# Fitting a helical minibinder to a MarR-type protein

This site posed a problem of mixed chemistry. Its helices displayed leucine, methionine and alanine close to glutamate, glutamine and arginine, so a binder had to cover nonpolar surface while leaving polar groups with water or a partner. The target was an HTH MarR-type domain-containing protein from Alphaproteobacteria.

Target sequence: MEIVALWQKHAALQYSFASYAARRMKLGLTEIACLEQIQVRGPLTPKEIGQHLNLRSGSVTALIDRLEFKGFVERTRRRDDRRSLRVGLTENAFVAAENDMIPLARTLSQIAGSKSTREREVIETFLSQVNDQLQARCVGKKRSGK

The starting minibinder had 68 residues and contacted the target through two helices.

Starting sequence: SKEEKKEEKFEKLREKKAELYDLAEEIQKEIAKEDPERAIAVQGPLNFNINLASLAQRFLIEKEVEEE

Predicted structure:
Amino acid sequence: MEIVALWQKHAALQYSFASYAARRMKLGLTEIACLEQIQVRGPLTPKEIGQHLNLRSGSVTALIDRLEFKGFVERTRRRDDRRSLRVGLTENAFVAAENDMIPLARTLSQIAGSKSTREREVIETFLSQVNDQLQARCVGKKRSGK
Amino acid sequence: SKEEKKEEKFEKLREKKAELYDLAEEIQKEIAKEDPERAIAVQGPLNFNINLASLAQRFLIEKEVEEE
């Protein structure tokens, strides 16, 4: 029973910590989501941002304007392709994200690195089994390509 | 070399990260059918945690490659 209770506590703490980190950057959750999409995928067009965040074009424009005003993103346009206006992260966005994550990420890495191979296998098996059950219920079975 | 091994592992890590973002996007589209405001509210925390875990894995890779 302690494993289940710890898992519930872990889920609540992960959500709470993400919200706490967002407050320290003075950003809303949608603004954070936008920055993360650009960080993972590279510079994106406003249309692509709207698609990934499920936002209408007016909301996307307002979001980009706020992030640009705060110094986290910049618009870049290529001369030979007017549809190539892209939104990328500034240096300031990278610095702010690293300041919030680095100490915890390093501690988590040390915790994981302290486990033996057998201990890691047991933990990985448990988490994989839980993830498979959650994924099956949240999105249904993955479809084969058709 | 150590640098080549490290970069190969980082590339695999980036691929896994992108797969997780794609999965998160699928889930959020399903939530948005019923509750668009909730879909937006959960997207940030989910993406943040994906990045935190990926950064922790990057540090573990760096340590393991350097220690031989």
């Amino acid at each position: 029973m302690e494993i289940v209770a710890l898992w519930q506590k872990h889920a609540a703490l992960q959500y709470s910590f993400a919200s706490y980190a967002a407050r320290r950057m003075k950003l809303g959750l949608t603004e954070i989501a936008c920055l993360e999409q650009i960080q993972v995928r590279g510079p994106l067009t406003p249309k692509e941002i709207g698609q990934h965040l499920n936002l209408r074009s007016g909301s996307v424009t307002a979001l980009i304007d706020r992030l640009e005003f705060k110094g986290f993103v910049e618009r870049t346009r290529r001369r030979d392709d007017r549809r190539s206006l892209r939104v990328g992260l500034t240096e300031n966005a990278f610095v702010a994200a690293e300041n919030d994550m680095i100490p915890l990420a390093r501690t988590l890495s040390q915790i994981a690195g302290s486990k033996s191979t057998r201990e890691r296998e047991v933990i990985e098996t448990f988490l994989s089994q839980v993830n498979d059950q959650l994924q099956a219920r949240c999105v249904g079975k993955k479809r084969s390509g058709k | 070399s150590k640098e080549e091994k490290k970069e190969e592992k980082f590339e695999k890590l980036r691929e896994k990260k992108a797969e997780l973002y794609d999965l998160a996007e699928e889930i959020q589209k399903e939530i948005a059918k019923e509750d668009p405001e909730r879909a937006i509210a959960v997207q940030g925390p989910l993406n943040f945690n994906i990045n935190l875990a990926s950064l922790a894995q990057r540090f573990l890779i760096e340590k393991e490659v350097e220690e031989e």

Nothing was assayed; all structures and effects on binding were predicted by a model. Each trial introduced a pair of mutations into the best design so far, so neither could be judged alone.

## Helix 2 and the target's nonpolar surface

Trial 1 combined E25->D and F59->N. Binder E25 had formed a salt bridge with target R41 and a hydrogen bond with H52, while F59 had rested against target I102, A105 and R106. Here the pair lowered predicted binding. The variant could not be placed reliably. Aspartate may have fallen short of its partners, and asparagine offered little to replace the ring's nonpolar surface.

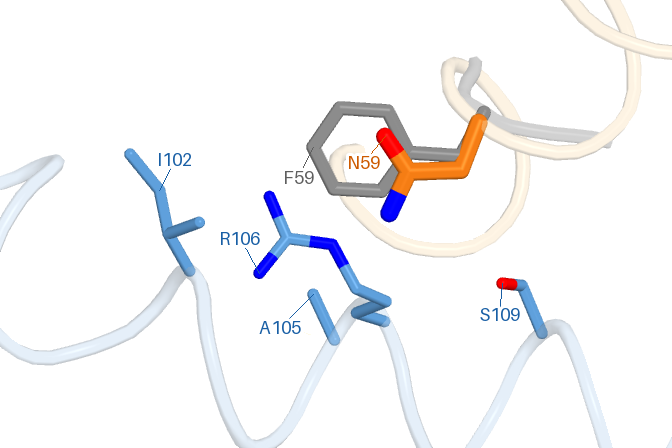
F59->N beside target I102, A105 and R106, with the old side chain gray, the new one orange and target residues blue. In every panel, a dashed line is a polar contact in that particular model; the description keeps to bonds found in a majority of the models.

Trial 2 made F48->R and A56->T. Binder F48 had covered target F17, A18, A21 and M101; A56 had touched target A105 and S109. According to the structural model, the pair increased binding, and this became the best design so far. R48 still lay against target A18, A21 and M101, adding a salt bridge to E36 and a hydrogen bond to the A18 backbone. T56 reached target L108, and binder L52 picked up target F17. Arginine probably suited this boundary because its hydrocarbon stem could cover nonpolar surface while its tip paired with an acid.

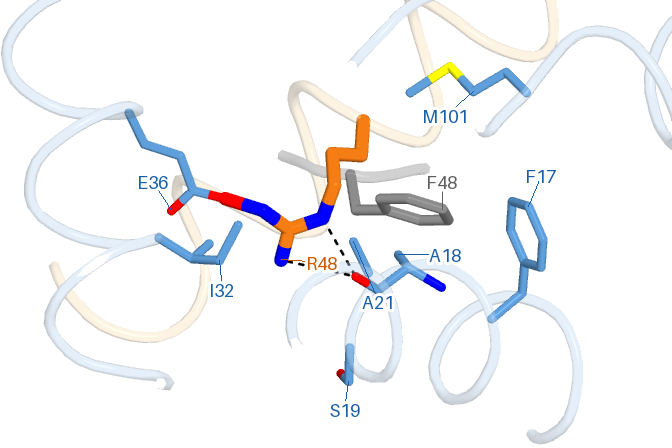
F48->R among target F17, A18, A21, E36 and M101.

Trial 3 paired the reversal R48->F with F59->I. Binder R48 had bridged to target E36, and F59 had covered target I102, A105 and R106. The pair weakened predicted affinity. F48 regained target F17 but could not form the salt bridge, while I59 exchanged target I102 for S109. Either loss could have contributed.

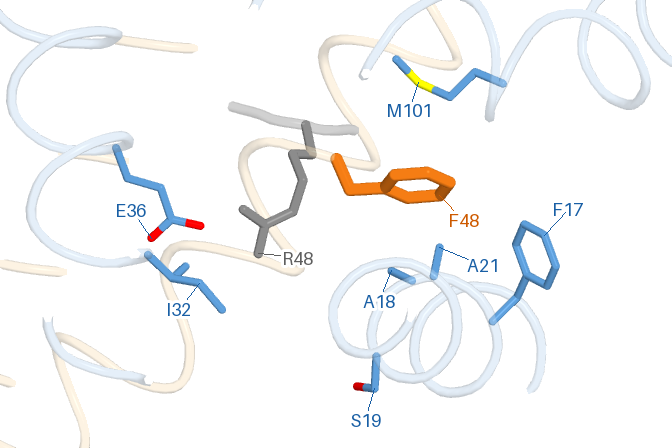
R48->F among target F17, A18, A21, E36 and M101.

Trial 4 introduced Y21->R and F59->Y. Binder Y21 had no persistent contact in the best design so far, while F59 lay on target I102, A105 and R106. For this variant, the modelled interface bound about as well, and the mutations were not kept. R21 grazed target V40, and Y59 retained target A105 and R106. Preserving an aromatic ring plausibly preserved most of the fit.

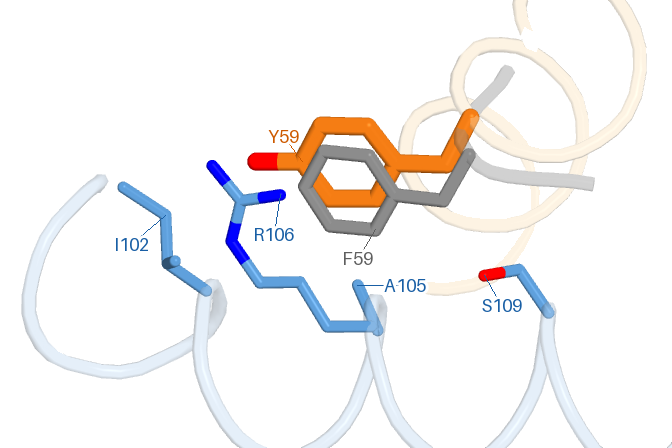
F59->Y beside target I102, A105 and R106.

Trial 5 combined N47->P and F59->I. Binder N47 had lacked a stable partner, whereas F59 had its patch around target A105. Here the pair sharply lowered predicted binding. No convincing arrangement of the complex emerged. Proline lacks a backbone amide hydrogen and may have distorted helix 2, compounding the loss of the ring.

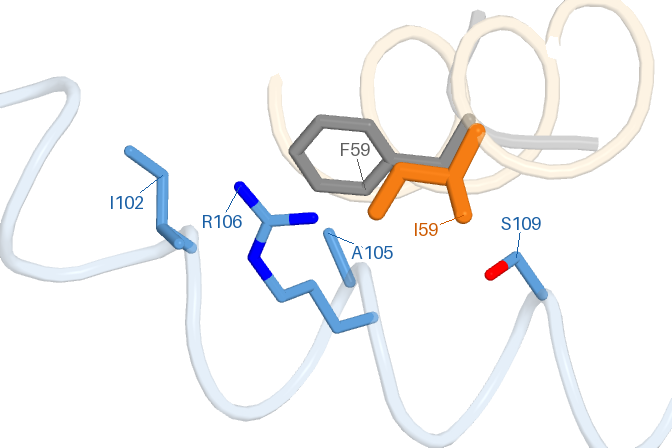
F59->I, superimposed on the earlier design's pose, beside target I102, A105 and R106.

Trial 6 made T56->F and F59->M. Binder T56 had sat against target A105, L108 and S109, next to the patch under F59. According to the model, binding decreased greatly. The binder's position became uncertain. Phenylalanine was probably too large for position 56, and flexible methionine may have been a poor substitute for a flat ring.

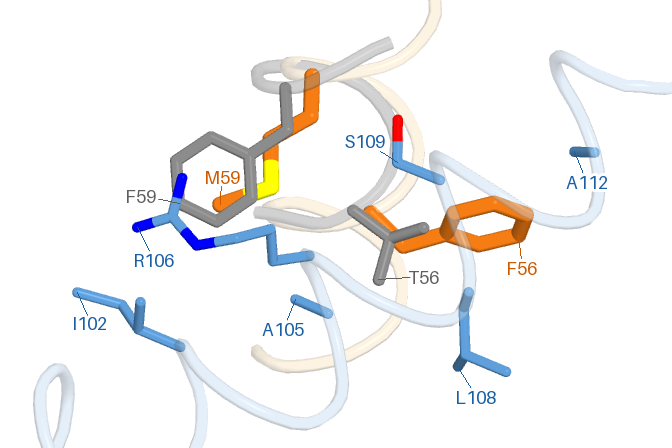
T56->F and F59->M along target I102, A105, L108 and S109.

Trial 7 introduced R48->Q and L52->D. Binder R48 had paired with target E36, while L52 had nestled among target F17, M101, L104, A105 and L108. Predicted affinity weakened severely. The model found no dependable placement. Burying aspartate among nonpolar groups would cost it its hydration, and neutral glutamine could not preserve the salt bridge.

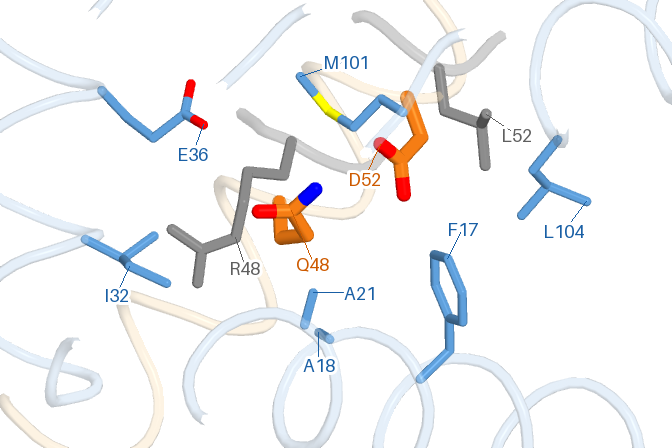
R48->Q and L52->D near target F17, E36, M101 and L104.

## The polar rim

Trial 8 combined E26->R and E30->A in helix 1. Binder E26 had leaned on target V139, and E30 had brushed target C138 and V139. For this variant, the interface was predicted to bind much as before, so neither mutation was kept. R26 skimmed target Q135 and V139 through K142, while A30 made no lasting contact. These peripheral contacts apparently contributed little.

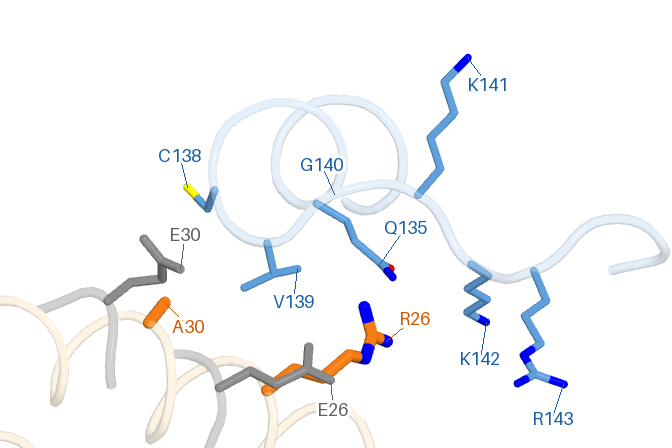
E26->R and E30->A near target Q135, C138, V139 and K142.

Trial 9 made K33->D and Q43->S. Binder K33 had no regular partner, and Q43 had only grazed target Q37 and V40. Here the pair kept predicted binding roughly steady and was not carried forward. Neither new residue engaged the target consistently, suggesting that little had been at stake.

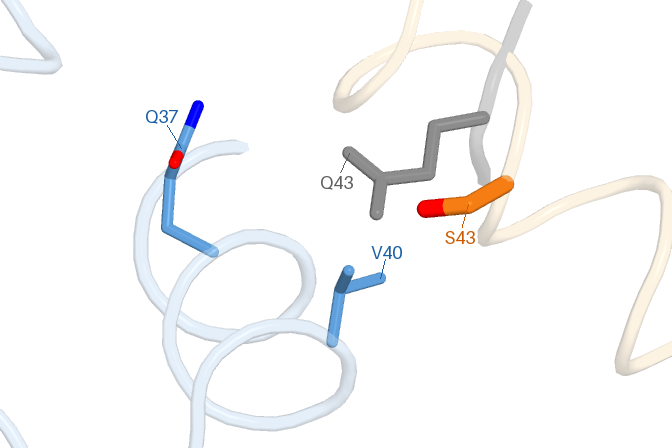
Q43->S near target Q37 and V40.

## Along the target helix from M101 to A112

Trial 10 paired L23->I with L55->F. Binder L23 had lightly touched target Q135 and V139; binder L55 had covered target M101, I102 and A105. According to the structural model, the pair decreased binding. I23 lost its light contacts, and both F55 and binder T56 lost target A105. The salt bridge from binder E64 to target R120 also disappeared, although binder D22 gained one to target R41. The larger ring may have pushed helix 2 out of its seat.

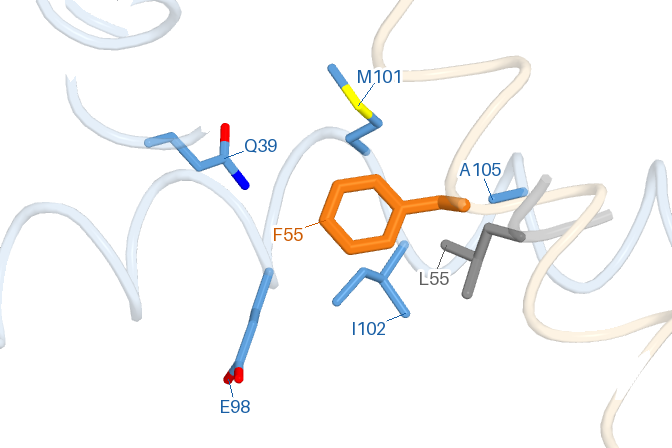
L55->F beside target M101, I102 and A105.

Trial 11 introduced I40->T and T56->D. Binder I40 had no sustained contact, while T56 lay against target A105, L108 and S109. Affinity was predicted to weaken greatly. The resulting complex was too uncertain to interpret. Aspartate resembles threonine in size, so its charge on a largely nonpolar patch was a likelier problem than crowding.

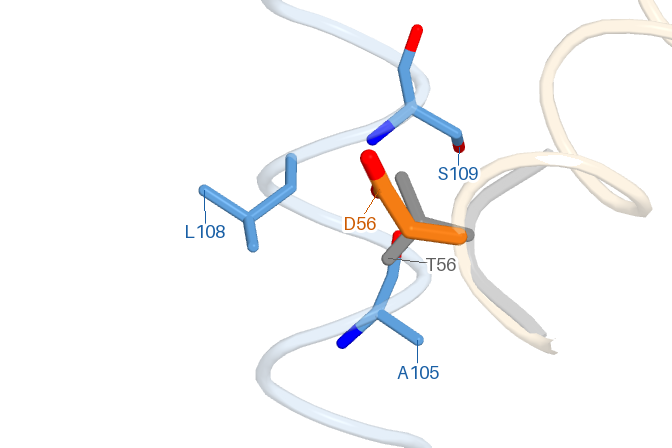
T56->D, superimposed on the earlier design's pose, beside target A105, L108 and S109.

Trial 12 combined Y21->D and L60->A. Binder Y21 had no firm contact, and L60 had rested on target A112. For this variant, the modelled interface bound far worse. No trustworthy binding position was found. Alanine probably left the surface around target A112 uncovered, and D21 may have been repelled by target E36, which binder Y21 had touched in the starting design.

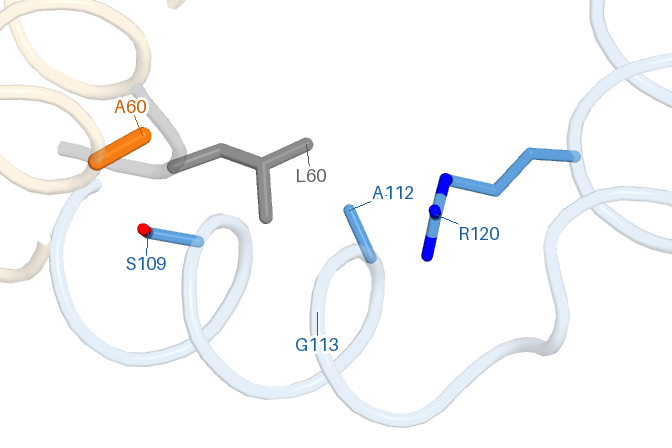
L60->A near target S109, A112 and G113.

Trial 13 made E30->K and L60->S. Binder E30 had skimmed target C138 and V139, while L60 had covered target A112. Here the pair lowered predicted binding by a wide margin. K30 found no partner. S60 hydrogen-bonded to target S109, but the A112 contact and the bridge to target R120 were gone. Together with trial 12, this suggested that position 60 needed nonpolar bulk, which hydrogen bonds did not replace.

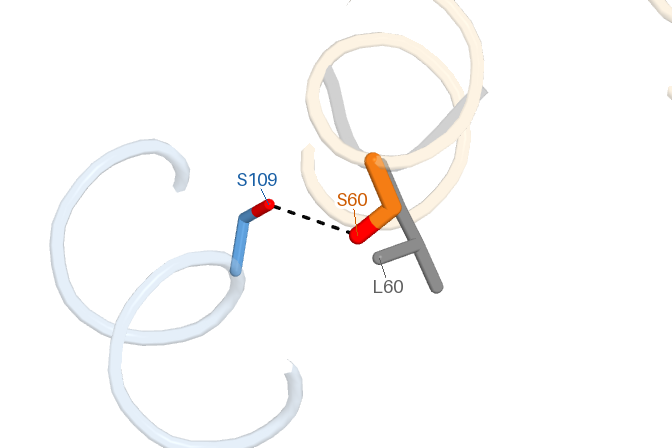
L60->S beside target S109, with the old binder superimposed on the new pose.

Trial 14 introduced E30->W and T56->I. Binder E30 had lain lightly against target C138 and V139, and T56 against target A105, L108 and S109. According to the model, binding decreased. W30 settled on target C138 and I56 kept threonine's partners, but binder L52 lost target L108 and the bridge to target R120 broke. As with phenylalanine earlier, extra bulk at position 56 may have displaced the helix.

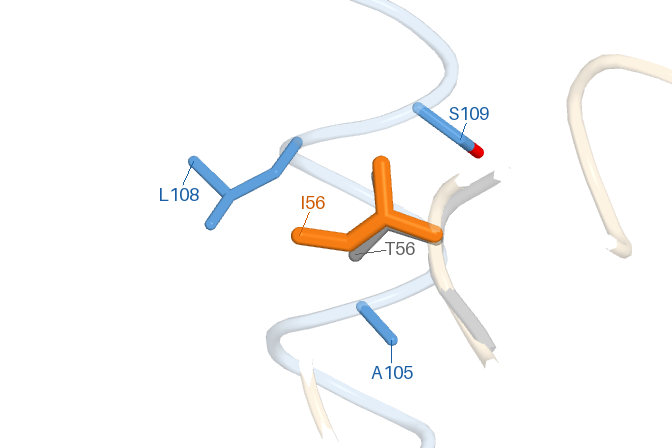
T56->I against target A105, L108 and S109.

## The two ends of the helix 2 contact

Trial 15 combined P45->E and N47->Q. Binder P45 had touched target Y15 and A18, while N47 had no settled partner. Predicted affinity improved greatly, making this the best design so far. E45 kept proline's contacts, and Q47 hydrogen-bonded to target E36, Q37 and the A33 backbone. Binder K17 also gained target V40, and Y21 gained target E36 and Q37. Glutamine's extra methylene probably brought its amide within reach, while removing proline may have steadied the helix.

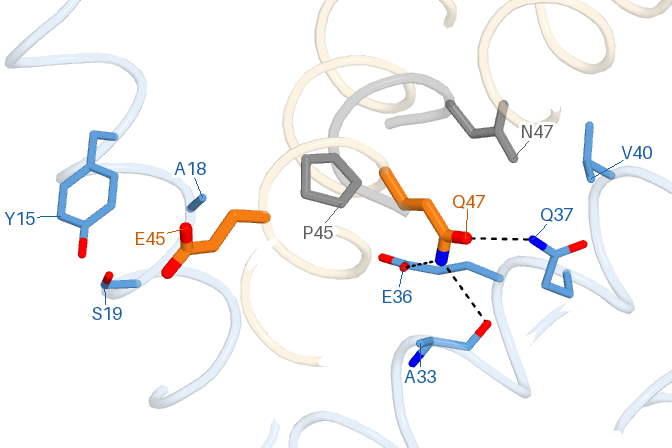
P45->E and N47->Q near target Y15, A18, A33, E36 and Q37.

Trial 16 made L55->N and E64->I. Binder L55 had covered target M101, I102 and A105, and E64 had formed the salt bridge with target R120. For this variant, the interface was predicted to bind worse. Both new residues made only glancing contact with those partners. The likely cause was mismatched chemistry, with an amide facing nonpolar surface and a hydrocarbon facing a charge.

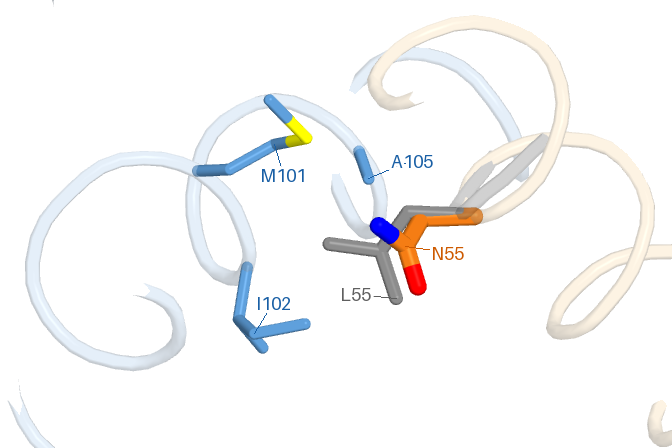
L55->N beside target M101, I102 and A105.

Trial 17 paired E8->K with E64->D. Binder E8 had no stable target contact, while E64 bridged to target R120. Here the pair raised predicted binding, and both mutations were kept. K8 likewise found no partner, and D64 preserved the salt bridge. The contacts did not explain the gain.

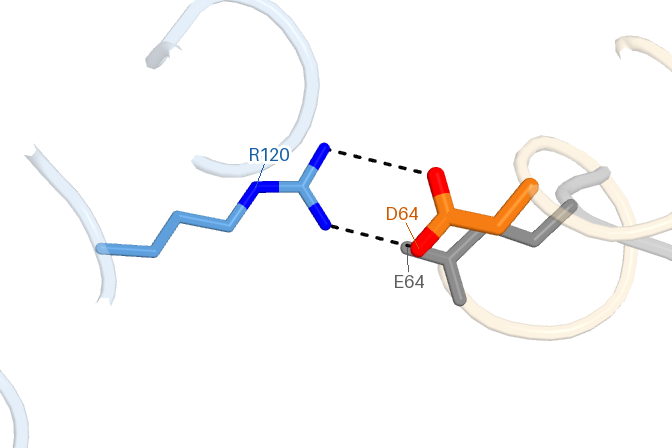
E64->D beside target R120.

## The interface as a whole

The best design overall came from trial 17 and carried E8->K, P45->E, N47->Q, F48->R, A56->T and E64->D. It was predicted to bind far better than the start, and its interface was modelled with confidence.

Final sequence: SKEEKKEKKFEKLREKKAELYDLAEEIQKEIAKEDPERAIAVQGELQRNINLASLTQRFLIEKDVEEE

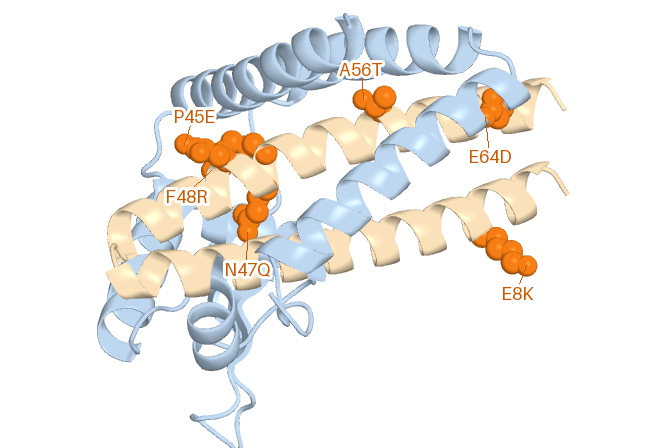
The final complex, with the target pale blue, the binder pale orange and side chains that differ from the start as orange spheres.

The predictions favored a closely fitted, mostly nonpolar stripe on binder helix 2, running along the target from M101 to A112. It called for leucine at binder positions 52, 55 and 60, a small neutral residue such as threonine at 56, and an aromatic ring at 59.

Beside that stripe, they favored long polar side chains able to reach target E36: glutamine at binder position 47 and arginine at 48, accompanied by glutamate in place of proline at 45. Acids at binder positions 22 and 25 faced target R41, and one at 64 paired with target R120. Binder positions 26, 33 and 43 appeared more permissive.

The predictions argued against acids at binder positions 52 and 56, extra bulk at 55 or 56, small or polar replacements for the leucines, and proline at 47. Because mutations came in pairs, each preference remained an inference about what this target wanted.